Tuning a minibinder against an MGMT family protein

The starting design is an 83-residue helical minibinder that rests its first, third and fourth helices against an MGMT family protein from Chloroflexota.

Target sequence: MSSGFFERVYRLVSQVPAGRVTSYGAIAREAGGGAAAARSVGWALRALPIDRAERVPWWRVVSAKGEIRFAPNSPEAEAQRARLEAEGIRFETTGRIDLARFGWP

Starting binder: QKRKKLSAEERDEARDVAAFFLKKLGGSEESFYASLAKLFPGFDSAEEAFAYLLKELDEDDDDDDDEYYYRRLSAIIKALANA

Predicted complex (target, then binder):
């Protein structure tokens, strides 16, 4: 029963179904944050404890352009890509996800 | 147009962001908020002053360097916590 902004982010992200993605900005808007809140969503997801990271689908959050925000070839980027591909997400040759096809809601 | 008052959600955001950074940096929340109140006395609360800072840093963003924004914010929070 947390009332904080980070907990709101986790609850909203948990609603994203497998095989779909949303953006940092979309989550920020729904959580009620200010103008910079898309970055705050990123920090909330970085703050997830290890024991919650398997239950809150942080990997389903990408940029508004459909990009993974971790550094290319980092372990985090590779893990996110692998999880999304296992759920049926397809990456274009640019490395972007087609949000018209895979975006949620 | 005139600046809107912060919503409860916006204040929660500011508080959680500050706590996240202060935990990583090892800084005192008490010192951080005291410094904010001293430097920005025109706000209704130190949390509102910090929310203003977050907005100002975002307006300088080029949209291509989240790491630079993170480093700038970390440096500011560290300085305020150690003032």
């Amino acid at each position: 029963m947390s009332s904080g902004f980070f907990e709101r982010v986790y609850r909203l992200v948990s609603q994203v179904p497998a095989g779909r993605v949303t953006s940092y900005g979309a989550i920020a808007r729904e959580a009620g944050g200010g103008a910079a809140a898309a970055r705050s969503v990123g920090w909330a997801l970085r703050a997830l404890p290890i024991d919650r990271a398997e239950r809150v689908p942080w990997w389903r959050v990408v940029s508004a352009k459909g990009e993974i925000r971790f550094a290319p070839n980092s372990p985090e980027a590779e893990a996110q890509r692998a999880r999304l591909e296992a759920e049926g997400i397809r990456f274009e040759t640019t490395g972007r996800i087609d949000l018209a096809r895979f975006g949620w809601p | 147009q005139k600046r809107k008052k912060l919503s409860a959600e916006e204040r929660d955001e500011a508080r959680d962001v500050a706590a996240f950074f202060l935990k990583k940096l090892g800084g005192s929340e008490e010192s951080f908020y005291a410094s904010l109140a001293k430097l920005f006395p025109g706000f209704d609360s130190a949390e509102e002053a910090f929310a203003y800072l977050l907005k100002e840093l975002d307006e300088d963003d080029d949209d291509d360097d989240d790491e630079y924004y993170y480093r700038r914010l970390s440096a500011i929070i560290k300085a305020l916590a150690n003032a």

The binder's V17, F20, F21, Y69 and L73 gather around the target's W43. Its D16 hydrogen-bonds to the backbone of the target's F5 and F6, while its D58, D61 and D66 form salt bridges with the target's R39.

All structures and binding changes here are a model's predictions for each variant, not measurements. Each trial mutates the template, the best binder so far.

What happens with D61E in a loop and Y70V in helix 4? Computed binding holds about level. The longer E61 keeps the salt bridge to the target's R39, and V70 settles against the target's W43, which the tyrosine only grazed. The binder's D66, however, loses its bridge to the target's R69. The template stays.

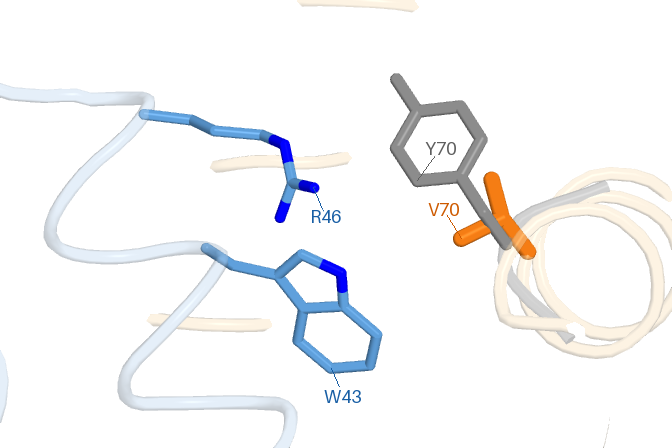
Y70V beside the target's W43 and R46, with the old side chain gray, the new one orange and target residues blue. These views use one predicted model apiece and draw its polar contacts as dashes; the description keeps to bonds found in a majority of the models.

What about E13Q, in helix 1? Computed binding goes up. The glutamate already hydrogen-bonded to the target's S40 and G34 backbone. Glutamine keeps both bonds, adds one to the backbone of A35 and touches G33. An amide can donate as well as accept hydrogen bonds, which probably suits this target loop. E13Q enters the template.

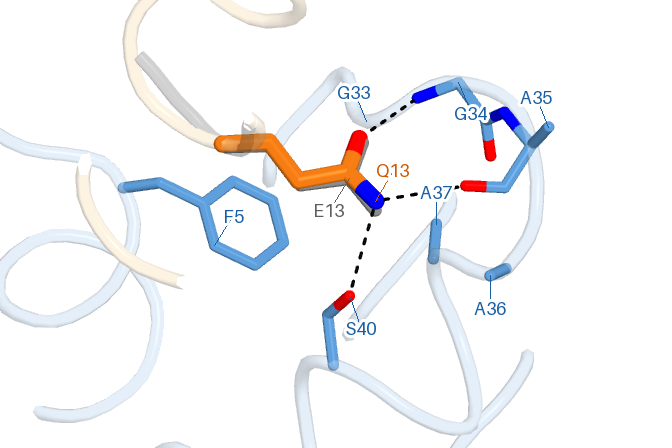
E13Q with the target's F5, G33 to A37, and S40.

Does K4P, in the binder's opening loop, matter? Computed binding hardly moves. Neither lysine nor proline has a lasting contact with the target, and the template keeps K4.

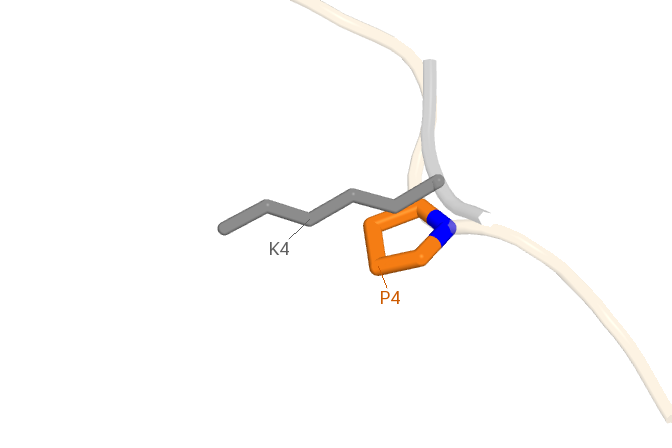
K4P, with no target residue near enough to draw.

How do E9W and F20L in helix 1 fare with Y69A in helix 4? Computed binding goes down sharply. W9 meets the target's R8 and G32, as the glutamate did. L20 reaches the target's M1 but loses R46, and A69 gives up A36 and W43, keeping only R39. The binder's Q13 also loses both backbone bonds. Removing two rings beside W43 is a plausible cause, though no mutation is isolated. None is kept.

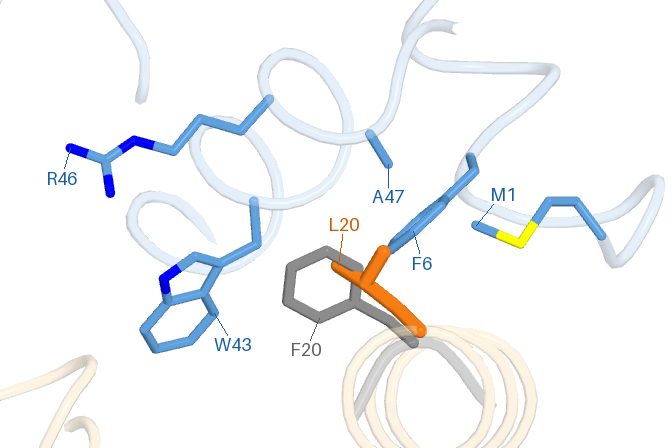
F20L among the target's M1, F6, W43, R46 and A47.

What follows from K55E in helix 3 together with Y70E? Computed binding goes up, and both join the template. Position 55 touches the target's A35 before and after. The tyrosine at 70 simply lay against the target's W43, whereas glutamate hydrogen-bonds to it and forms a salt bridge with R46. Those bonds offer the clearer explanation, but both mutations also make the binder more negative near an arginine-rich surface, so either may contribute.

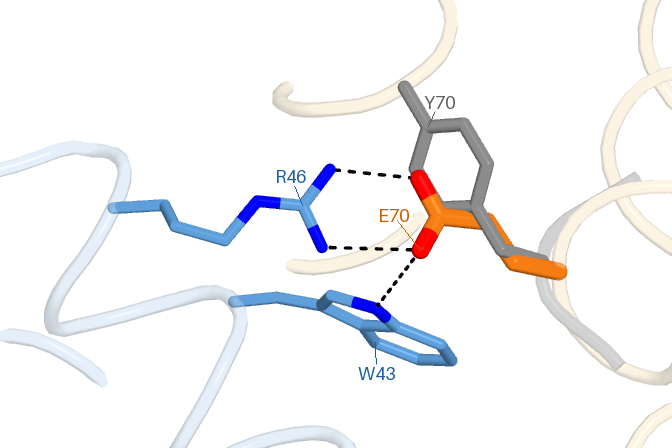
Y70E with the target's W43 and R46.

What does Y69F do? It leaves computed binding about unchanged. Phenylalanine covers the same target residues, A36, R39 and W43, suggesting that the hydroxyl adds little. The template retains tyrosine.

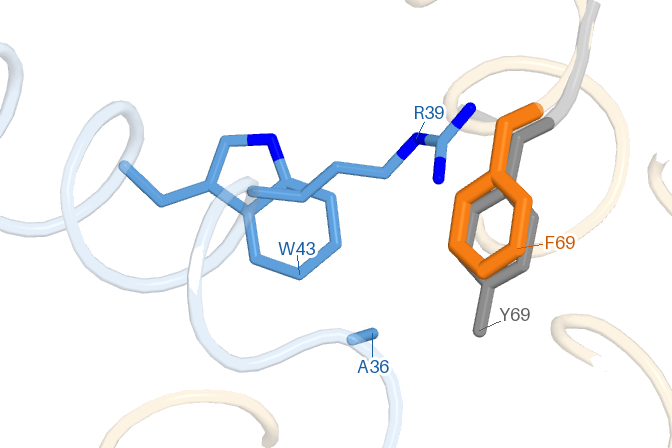
Y69F beside the target's A36, R39 and W43.

And D66E, also in helix 4? Computed binding is much the same. The longer acid still pairs with the target's R39 but swaps its bridge to R69 for a hydrogen bond to W43. The exchange appears even, and D66 stays.

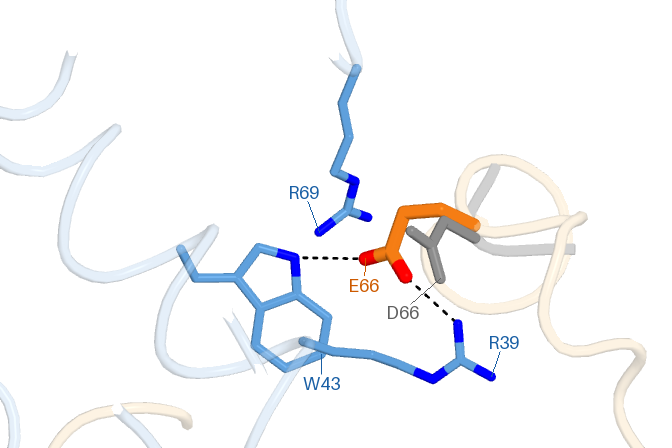
D66E with the target's R39, W43 and R69.

How does Y69W compare? Computed binding goes down, so it is set aside. Tryptophan touches the target's A36, R39 and W43 just as tyrosine does, leaving the drop unexplained by contacts. The larger ring may fit less comfortably.

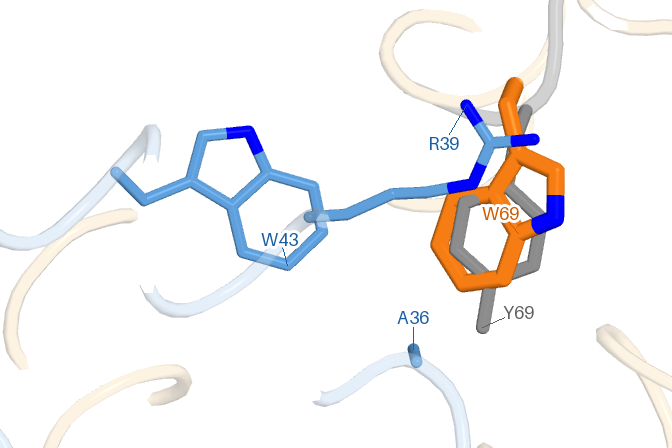
Y69W beside the target's A36, R39 and W43.

What comes of combining D16I, L54V in helix 3 and D63K in a loop? Computed binding goes down steeply, and the model cannot place the binder reliably. In the template, L54 only brushes the target's A35 and D63 has no regular partner, but D16 bonds to the backbone of the target's F5 and F6. An aspartate can cap the start of a helix this way and an isoleucine side chain cannot. That makes D16I the leading suspect, though the others could disturb the fold or charge balance. All are dropped.

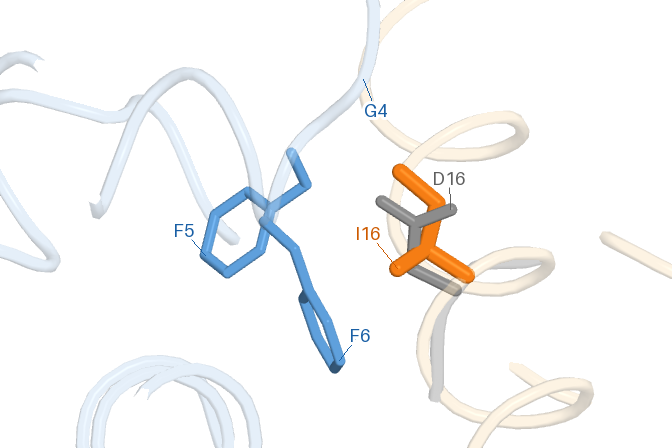
D16I, laid onto the earlier design's pose, with the target's G4, F5 and F6.

What is the effect of E70R? Down goes computed binding. The hydrogen bond to the target's W43 and the bridge to R46 vanish, and a positive charge now sits near R46. Attraction has probably become repulsion, and the template keeps E70.

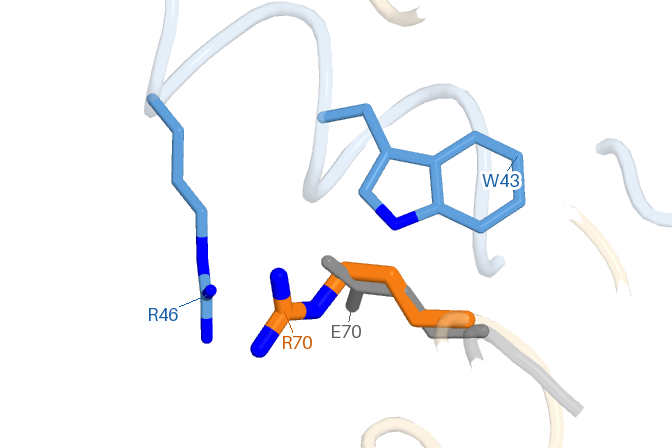
E70R with the target's W43 and R46.

Where do F20L, E70Y and L73F lead? Computed binding goes down a long way. L20 holds the target's F6 and W43 but no longer reaches R46 or A47. Y70 skims W43 without the glutamate's bonds, while F73, in helix 4, contacts W43 as leucine did. The losses at 20 and 70 look important, but blame cannot be divided. The template is unchanged.

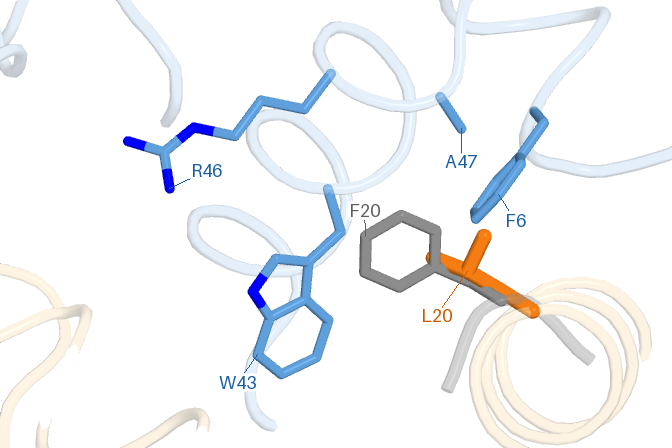
F20L among the target's F6, W43, R46 and A47.

What about L54K alone? Computed binding goes down heavily. Leucine only brushed the target's A35, and lysine only brushes S40, yet the binder's Q13 loses its bonds to the target's G34 and A35 backbone. Leucine may support the binder's own packing, or the added charge may be unwelcome. L54 stays.

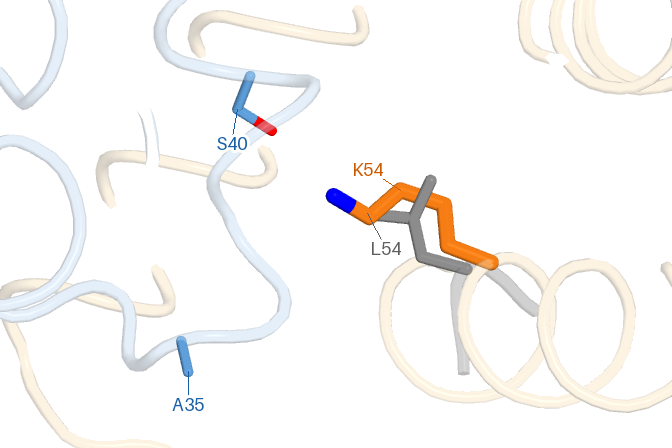
L54K near the target's A35 and S40.

How do E55D, D61N and L73F fare together? Computed binding goes down by a wide margin, and none is adopted. D55 still meets the target's A35, N61 loses a marginal contact with R39, and F73 still meets W43. Meanwhile the binder's Y69 comes away from the target's A36 and W43. The bulkier F73 may crowd it, although the contacts do not settle the cause.

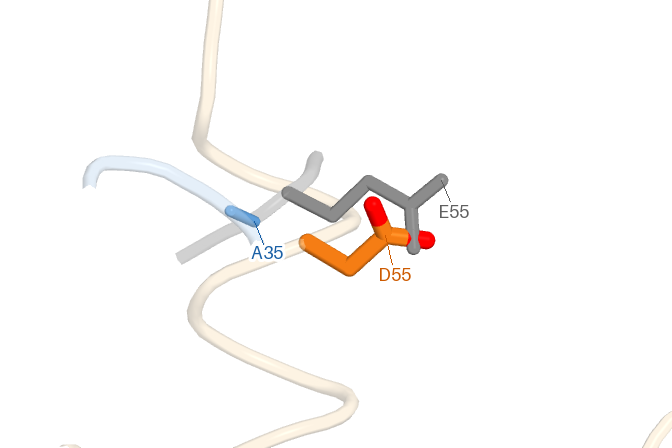
E55D beside the target's A35.

What of S7D in the opening loop with E10D in helix 1? Computed binding goes down. D7 loses serine's faint touch on the target's G32, and D10 hydrogen-bonds to the backbone of G34, where glutamate only rested. Nearby, the binder's E9 loses a hydrogen bond to the target's R8, and D12 leaves F5. The helix may sit less well, and neither mutation is kept.

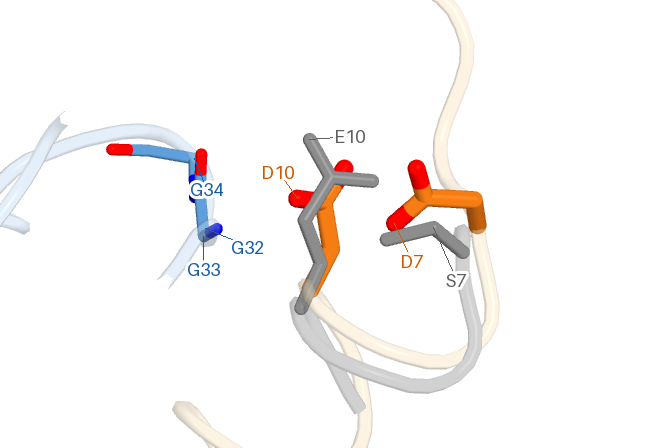
E10D and S7D by the target's G32, G33 and G34.

Does D58N, in helix 3, make a difference? Computed binding stays roughly where it was. A hydrogen bond replaces the salt bridge to the target's R39, perhaps tolerated because the binder's D66 still supplies a countercharge. The template keeps D58.

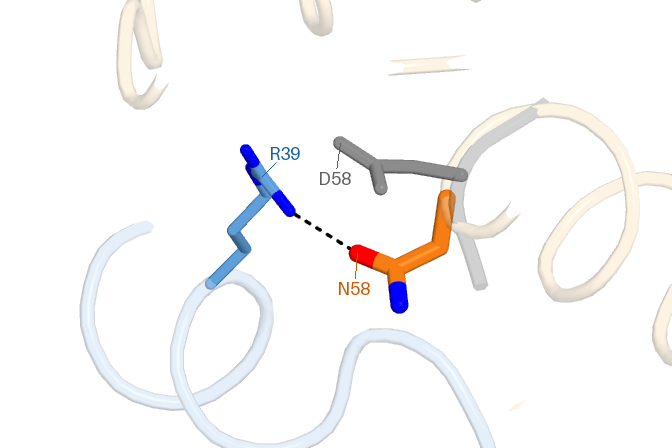
D58N with the target's R39.

What results from E9D, Q13E and D61L? Computed binding goes down, and the template stands. D9 gains a salt bridge to the target's R8, and L61 remains at the fringe of R39. E13 loses the target's G33 and the backbone bond to A35. This fits the earlier preference for glutamine, though the other mutations may share responsibility.

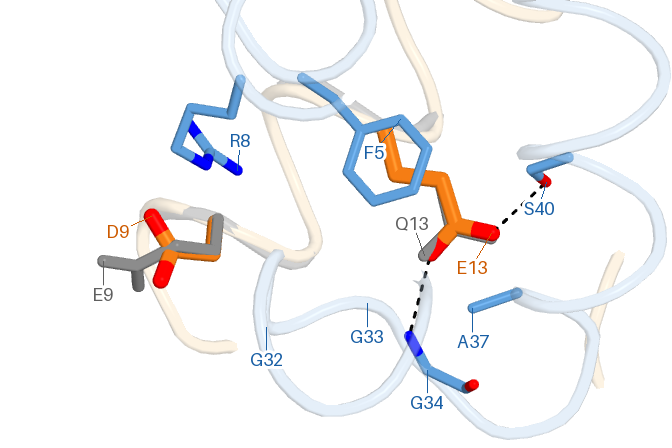
Q13E and E9D with the target's F5, R8, G32 to G34, A37 and S40.

What happens with Y33W in helix 2, D58E and Y69F? Computed binding goes up, and all three enter the template. Position 33 has no persistent target contact either way. E58 keeps the bridge to the target's R39 and now also touches A36 and hydrogen-bonds to its backbone. F69 leaves A36 but holds R39 and W43. Since Y69F alone changed little, the longer reach of E58 is an appealing explanation, but it is not isolated.

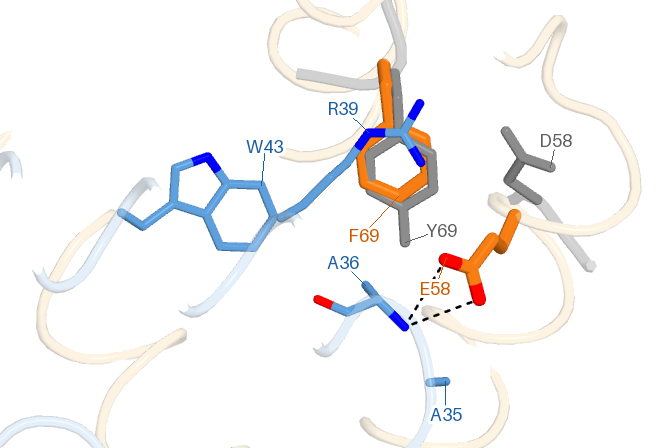
Y69F and D58E with the target's A35, A36, R39 and W43.

This design is the best overall. It carries E13Q, Y33W, K55E, D58E, Y69F and Y70E, and its computed binding is far above the start, with a confidently predicted interface.

Final binder: QKRKKLSAEERDQARDVAAFFLKKLGGSEESFWASLAKLFPGFDSAEEAFAYLLEELEEDDDDDDDEYFERRLSAIIKALANA

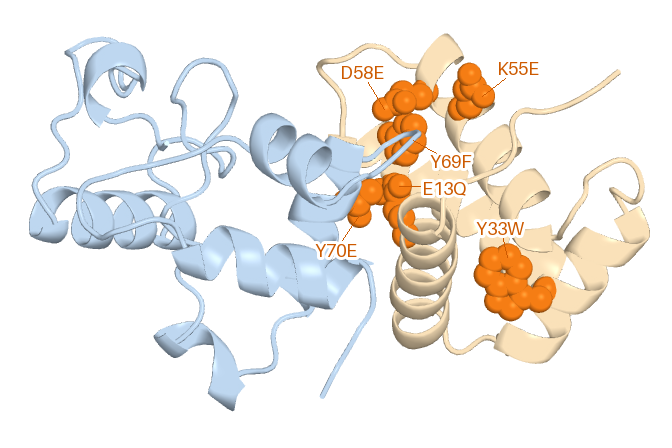
The final complex, with the target pale blue, the binder pale orange and side chains that differ from the start as orange spheres.

So what does this target want? The predictions favor a nonpolar pocket for its W43, built from the binder's V17, F20, F21, L73 and a phenylalanine or tyrosine at 69. They favor polar side chains that meet target backbone: Q13 at G34 and A35, and probably D16 at F5 and F6. Acids at binder positions 58, 61 and 66 face the target's R39, although 58 tolerates asparagine, and E70 links the target's W43 and R46.

The predictions argue against lysine at binder position 54, arginine at 70 and tryptophan at 69. D16I, F20L and L73F also look risky, though they appear only in combinations.